Target, an enzyme related to lactoylglutathione lyase from Ralstonia solanacearum (possibly one domain of it): MASVINWFEIPTADFPRAVTFYEHVFDTRLKQEDMGELRMGVFPAGETTVHGALVHGQGFAPSDRGSVLYLNAPDLDTVLERVNGNGGQCVFGPMTLPDHMGRIAHIVDTEGNRIGLHEPDATTQAYLLQP

Starting design, a 79-residue minibinder: GFRQRRYEAEGNLVVELFNARGQIVAVGVLDPAGYLNVVARNRRTGREALAAFLVDDRSEEAVARASEREARALLEALR

Folding the sequences together gives this model.
């Protein structure tokens, strides 16, 4: 079954700053692309997962209001340390959810976007990885 | 419908949603800034989905209704 979300975009005011933040926080490399009037930093993803990017351009304004995109953070404490060390700030949580549903937090990134982080519980991760 | 249990933890309103078997299938968490976070789990597959949004009506009853509505959407997406 295909996800209702096909593609996500995170707006940036300072594109190099945003790329550095997300690459360090998630220990990854974004593929930088020019798409006419837009600059994009594409997150790595598998063929069957939702893809998305950092975007810089007219009409893309960072905000801490509205819908919150949840990003996967299997080691939430490490991710939050990196957020704080790279110019972001944790503004909600971490909070442990009942019944092994993991932990959640919200951050504000270097651009001013409010972003959700979810750490699946270790028990749930083991269950999902069973052959 | 879902049977619910509602309580406060760490300054957050929590709404737990249970299936007919008594298992939690979703949790809504309203933070002090007014964001309602809903986490749903498909009990057959263990897959989880999340949504968060700002709510205007922060009353317990309105939050419980919003949590159930969002949980249904997330559980449908997880099927």

The site consisted mainly of target strands, carrying Tyr70, Phe92, Ile104, His106, Arg114 and His118, and loops that included Val68 and the stretch from Met95 to Met101. The binder faced it with its own strands, and its Asn37 hydrogen-bonded to the target's Tyr70 and His106. All structures and outcomes here were computed, and none was tested by experiment.

Each variant was built on and compared with the template, the best design up to that point. Changes always refer to binder residues.

## Variant 1

Changing Glu48 to Tyr, on strand 5, left predicted binding about the same. The glutamate had only grazed the target. The tyrosine lay against the target's Met101, His118, Pro120 and Thr124 and hydrogen-bonded to Thr124 and the backbones of His100 and Asp121. The binder's Val27 lost contact with Met101, perhaps offsetting those gains. The starting design remained the template.

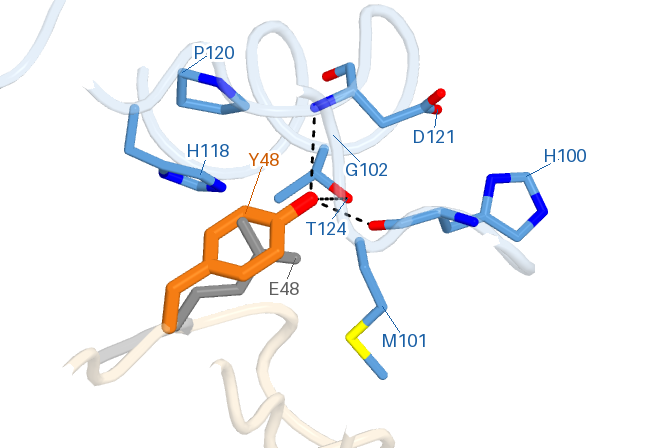
Glu48 to Tyr near the target's His100, Met101, His118 and Asp121, with the old side chain gray, the new one orange and target residues blue. Each close-up shows one of several predicted models, with close polar atoms joined by dashes; some don't hold up in repeat predictions, and the text doesn't count them.

## Variant 2

Leu50 to Ser, also on strand 5, was predicted to impair binding severely. The leucine had rested against the target's Tyr70 and His118, and the variant could not be placed reliably. A small polar side chain probably left those rings without a hydrophobic partner.

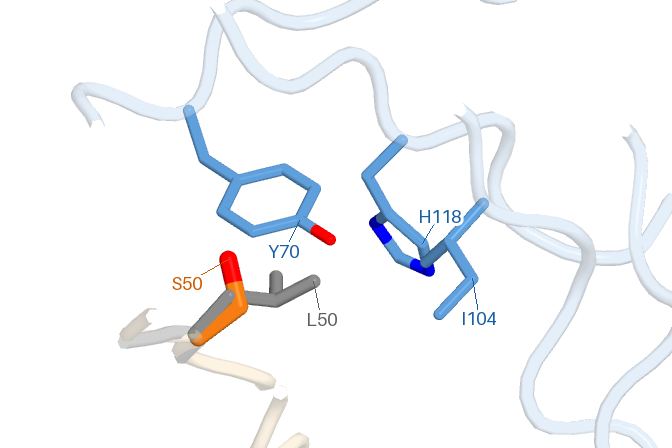
Leu50 to Ser, overlaid on the template's pose, with the target's Tyr70, Ile104 and His118.

## Variant 3

With Val27 changed to Trp, the design was predicted to bind far worse. This strand 3 valine had nestled against the target's Pro98 and Met101. No dependable complex emerged, which suggested that the indole was too large for the space beside that loop.

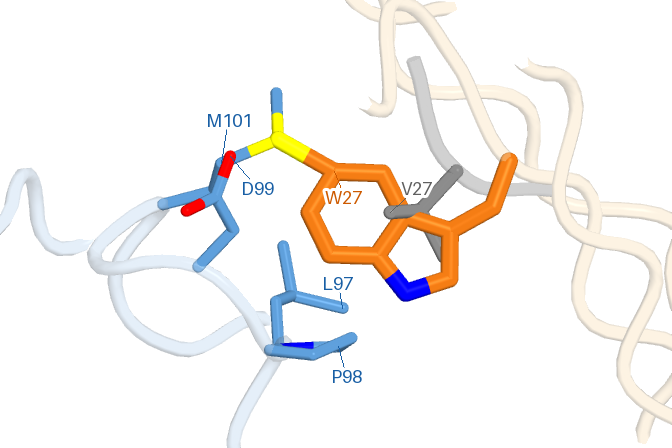
Val27 to Trp beside the target's Leu97, Pro98 and Met101.

## Variant 4

Asp31 to Asn, on strand 3, made little difference to predicted binding and was not kept. The amide stayed against the target's Phe92 but gave up the salt bridge to Arg114. The backbone hydrogen bond between binder Ala52 and target Val68 also disappeared. The negative charge therefore seemed dispensable.

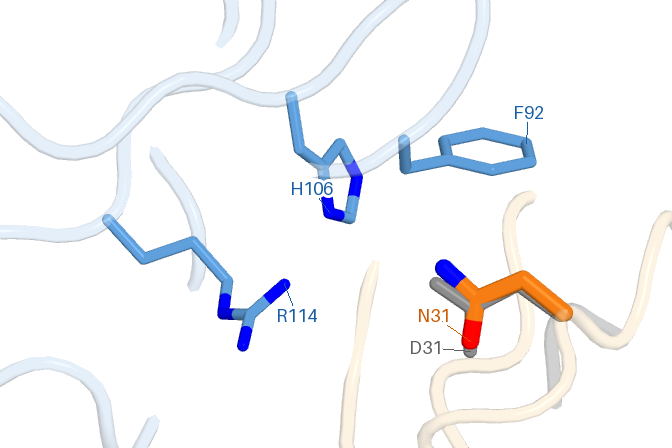
Asp31 to Asn with the target's Phe92, His106 and Arg114.

## Variant 5

Asp31 to Tyr was predicted to impair binding greatly. The aspartate's contacts with the target's Phe92 and Arg114 gave way to an uncertain arrangement. Since the neutral asparagine had been tolerated, the ring's bulk was a likelier cause than the missing charge.

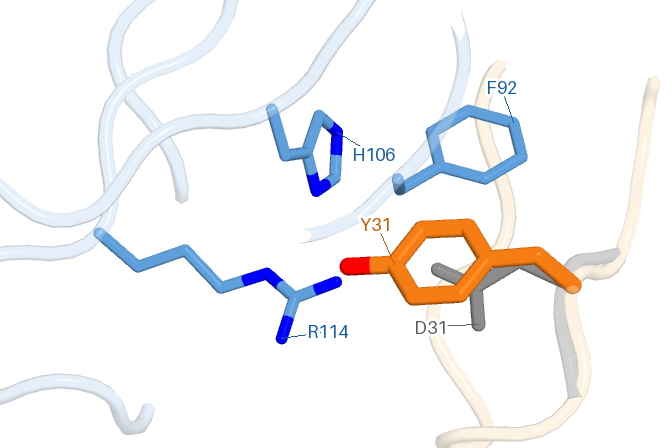
Asp31 to Tyr, overlaid on the template's pose, near the target's Phe92 and Arg114.

## Variant 6

Replacing Leu50 with Gln gave a design predicted to bind much worse, with no trustworthy placement on the target. Glutamine is much closer to leucine in size than serine is, yet it fared as poorly. The target's Tyr70 and His118 appeared to need a nonpolar partner as well as a filled space.

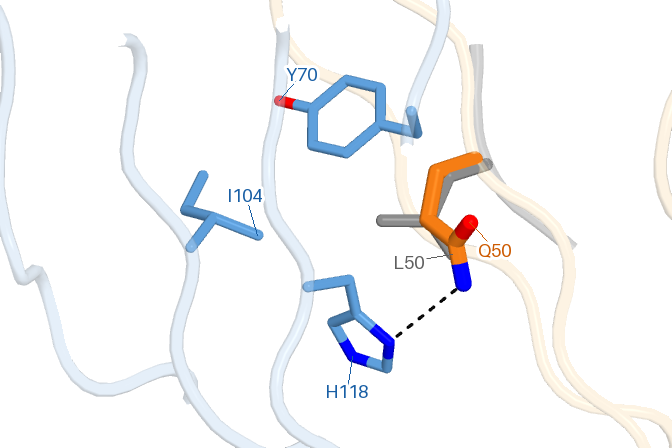
Leu50 to Gln facing the target's Tyr70, Ile104 and His118.

## Variant 7

Tyr7 to Val, Gly46 to Trp and Leu50 to Ser were together predicted to impair binding heavily. Tyr7, on strand 1, had brushed the target's Pro98, and Gly46, on strand 5, had brushed Thr124 and Leu128. The new complex was too uncertain to read. Ser50 alone had been enough for such a loss, so the other changes could not be judged.

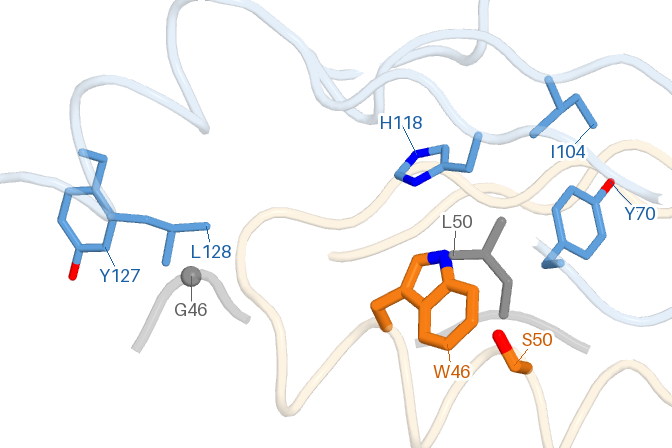
Leu50 to Ser and Gly46 to Trp, overlaid on the template's pose, with the target's Tyr70, His118, Tyr127 and Leu128.

## Variant 8

A design combining Tyr7 to Arg, Asn12 to Leu and Glu48 to Leu was predicted to bind worse. Arg7 stayed at the fringe of the target's Pro98. Leu12, on strand 2, added Phe92 to the asparagine's contact with Met95, and Leu48 settled against Met101. Binder Arg41 gained a salt bridge to target Asp99, while binder Ala52 lost contact with Tyr70. These shifts did not clearly explain the decline or single out one change.

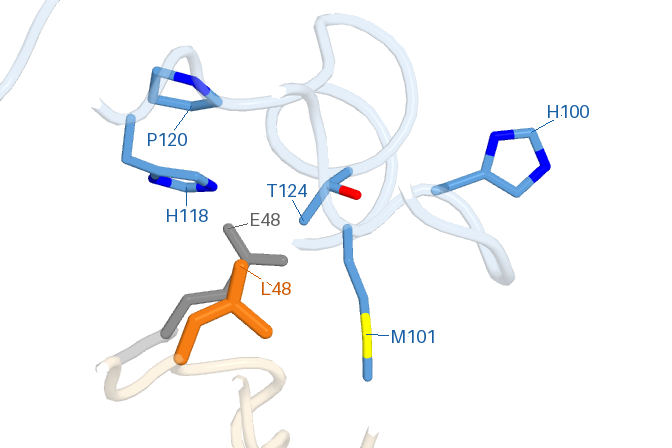
Glu48 to Leu, one of this variant's changes, near the target's Met101 and His118.

## Variant 9

On its own, Gly46 to Tyr was predicted to impair binding sharply. The glycine had lain just within reach of the target's Thr124 and Leu128, and no convincing complex formed with tyrosine. The ring may have crowded the target, or the binder's backbone may have needed glycine's flexibility.

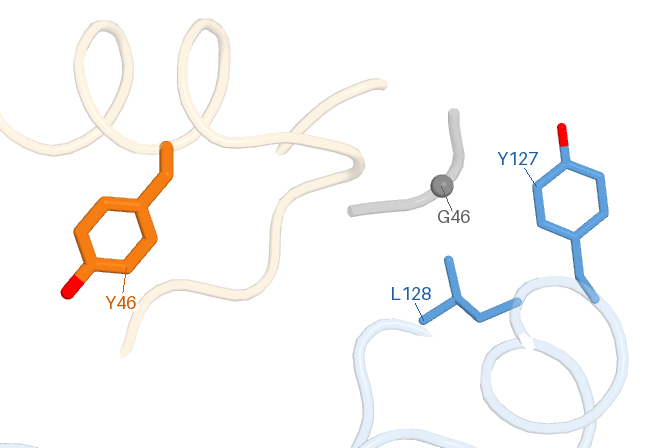
Gly46 to Tyr, overlaid on the template's pose, beside the target's Tyr127 and Leu128.

## Variant 10

The loop change Thr45 to Glu produced a design predicted to bind far worse. The threonine had only skimmed the target's Tyr127 and Leu128, too little contact to explain why the variant could not be positioned reliably. A longer, charged side chain may have suited those hydrophobic neighbors poorly.

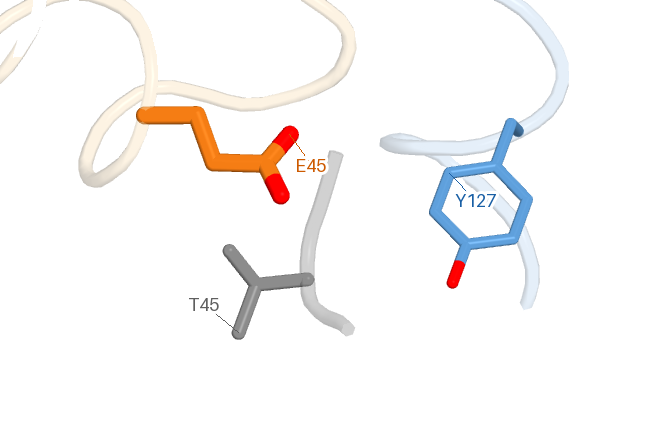
Thr45 to Glu, overlaid on the template's pose, near the target's Tyr127.

## Variant 11

Predicted binding was essentially unchanged by Glu48 to Leu alone, and the template stayed as it was. As in variant 8, the leucine met the target's Met101 and binder Arg41 paired with Asp99. That earlier decline therefore probably involved Arg7, Leu12 or the combination.

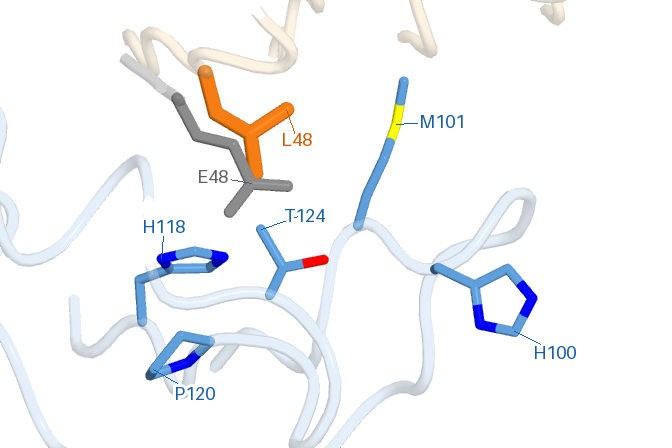
Glu48 to Leu with the target's His100, Met101, His118 and Thr124.

## Variant 12

Shortening Ile24 to Ala, in a loop, was predicted to improve binding, and this variant became the template. Like the isoleucine, the alanine touched the target's Asp99. Elsewhere, binder Pro32 gained contact with Phe92, but Arg43 lost its salt bridge to Asp99 and Glu16 came close to that like charge. These mixed shifts did not readily explain the gain, though a smaller side chain may have let the binder settle better.

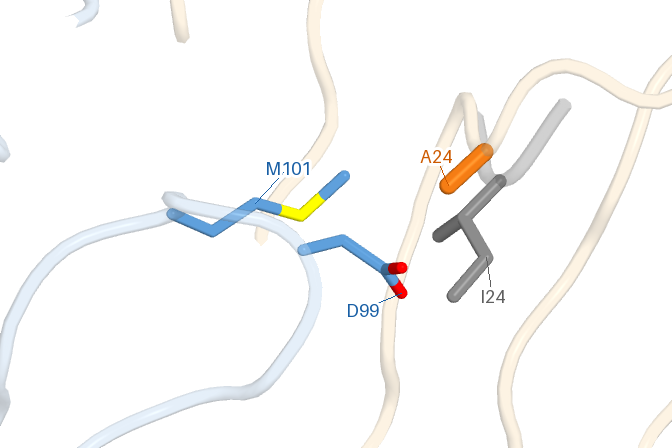
Ile24 to Ala beside the target's Asp99 and Met101.

## Variant 13

Ala77 to Asp, on the binder's helix, was also predicted to improve binding and joined Ala24 in the template. The alanine had made no consistent contact, whereas the aspartate just reached the target's Val4. A polar group may have suited this edge near the target's N-terminus, but so faint a contact was thin evidence.

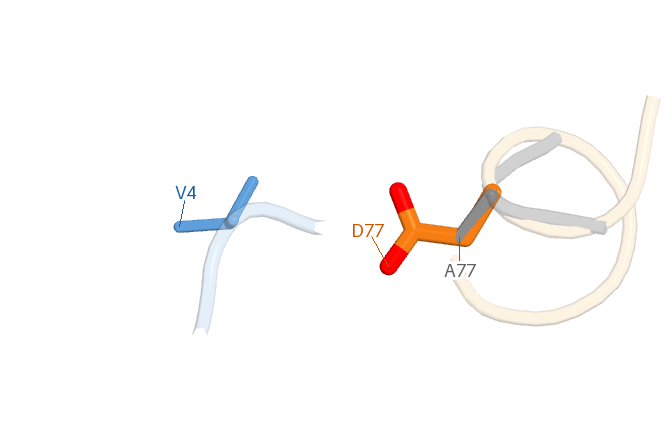
Ala77 to Asp near the target's Val4.

## Variant 14

With Ala26 changed to Val on strand 3, the design was predicted to bind much worse. The alanine had lightly touched the target's Met101, and the valine made no lasting contact. That small difference did not account for the loss. The branched side chain may have disturbed the binder's own packing.

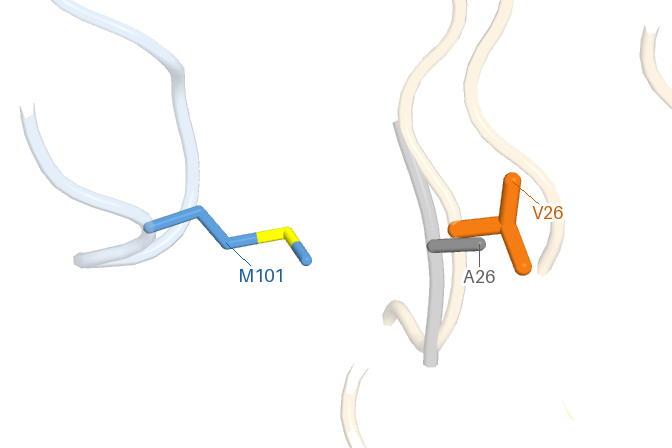
Ala26 to Val with the target's Met101.

## Variant 15

Glu60 to Pro, in the helix, had no appreciable effect on predicted binding and was not carried forward. Neither residue engaged the target, which fitted a position away from the interface.

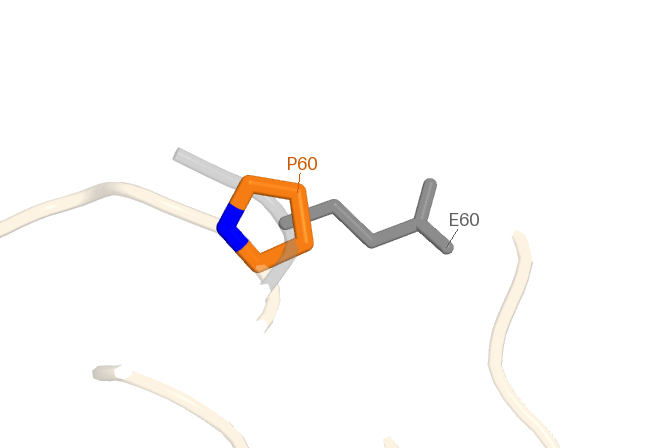
Glu60 to Pro, with no target residue close enough to be drawn.

## Variant 16

Made together, Tyr35 to Phe, Glu48 to Tyr and Leu54 to Arg were predicted to improve binding, and all were kept. On strand 4, Phe35 retained the tyrosine's contacts with the target's Val68, His106 and Arg114 but lost the hydrogen bond to the Asp64 backbone. Tyr48 replaced the glutamate's glancing contacts by lying against Met101, His118, Pro120 and Thr124 and hydrogen-bonding to the backbones of His100 and Asp121, while binder Arg41 lost its bonds to the Asp99 and His100 backbones.

On strand 5, Arg54 grazed the target's Gly66, as the leucine had, and also Asp64, whose charge may have attracted it. No single change could be credited, particularly as Tyr48 alone had been neutral in the starting design.

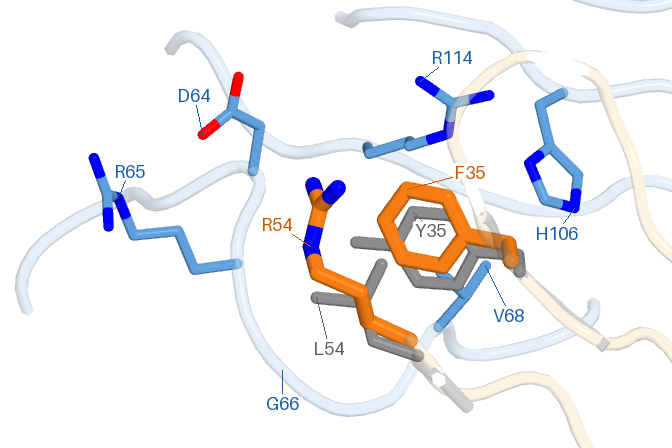
Tyr35 to Phe and Leu54 to Arg with the target's Asp64, Gly66, Val68, His106 and Arg114.

## The final design

Variant 16 was the best design overall: GFRQRRYEAEGNLVVELFNARGQAVAVGVLDPAGFLNVVARNRRTGRYALAAFRVDDRSEEAVARASEREARALLEDLR

It carried Ala24, Phe35, Tyr48, Arg54 and Asp77 and was predicted to bind far better than the starting design, with a confidently modelled interface. In this complex, Asp77 lay against the target's Ser3 and Val4 and hydrogen-bonded to the Val4 backbone.

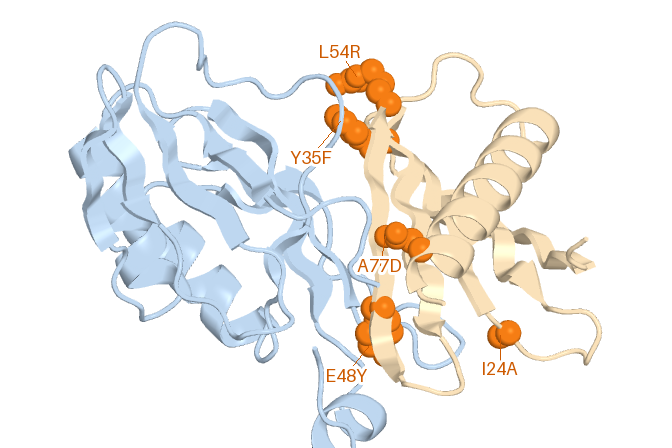
The whole final complex, with the target pale blue, the binder pale orange and side chains that differ from the start as orange spheres.

## What the target wanted

The predictions favored a strand surface with closely fitted hydrophobic side chains: leucine at binder position 50 against the target's Tyr70 and His118, and a compact valine at 27 against Leu97, Pro98 and Met101. Position 31, beside Phe92 and Arg114, suited a small polar residue, charged or not. Binder Val29, Asn37, Val39 and Ala52 also carried the interface, although they were never varied.

Around this core, the predictions favored alanine at 24, aspartate at 77, and the combination of aromatic rings at 35 and 48 with arginine at 54. They disfavored polar residues at 50, large rings at 27, 31 and 46, valine at 26 and glutamate at 45. Even positions with little target contact could be costly to change, and added contacts alone did not ensure better predicted binding.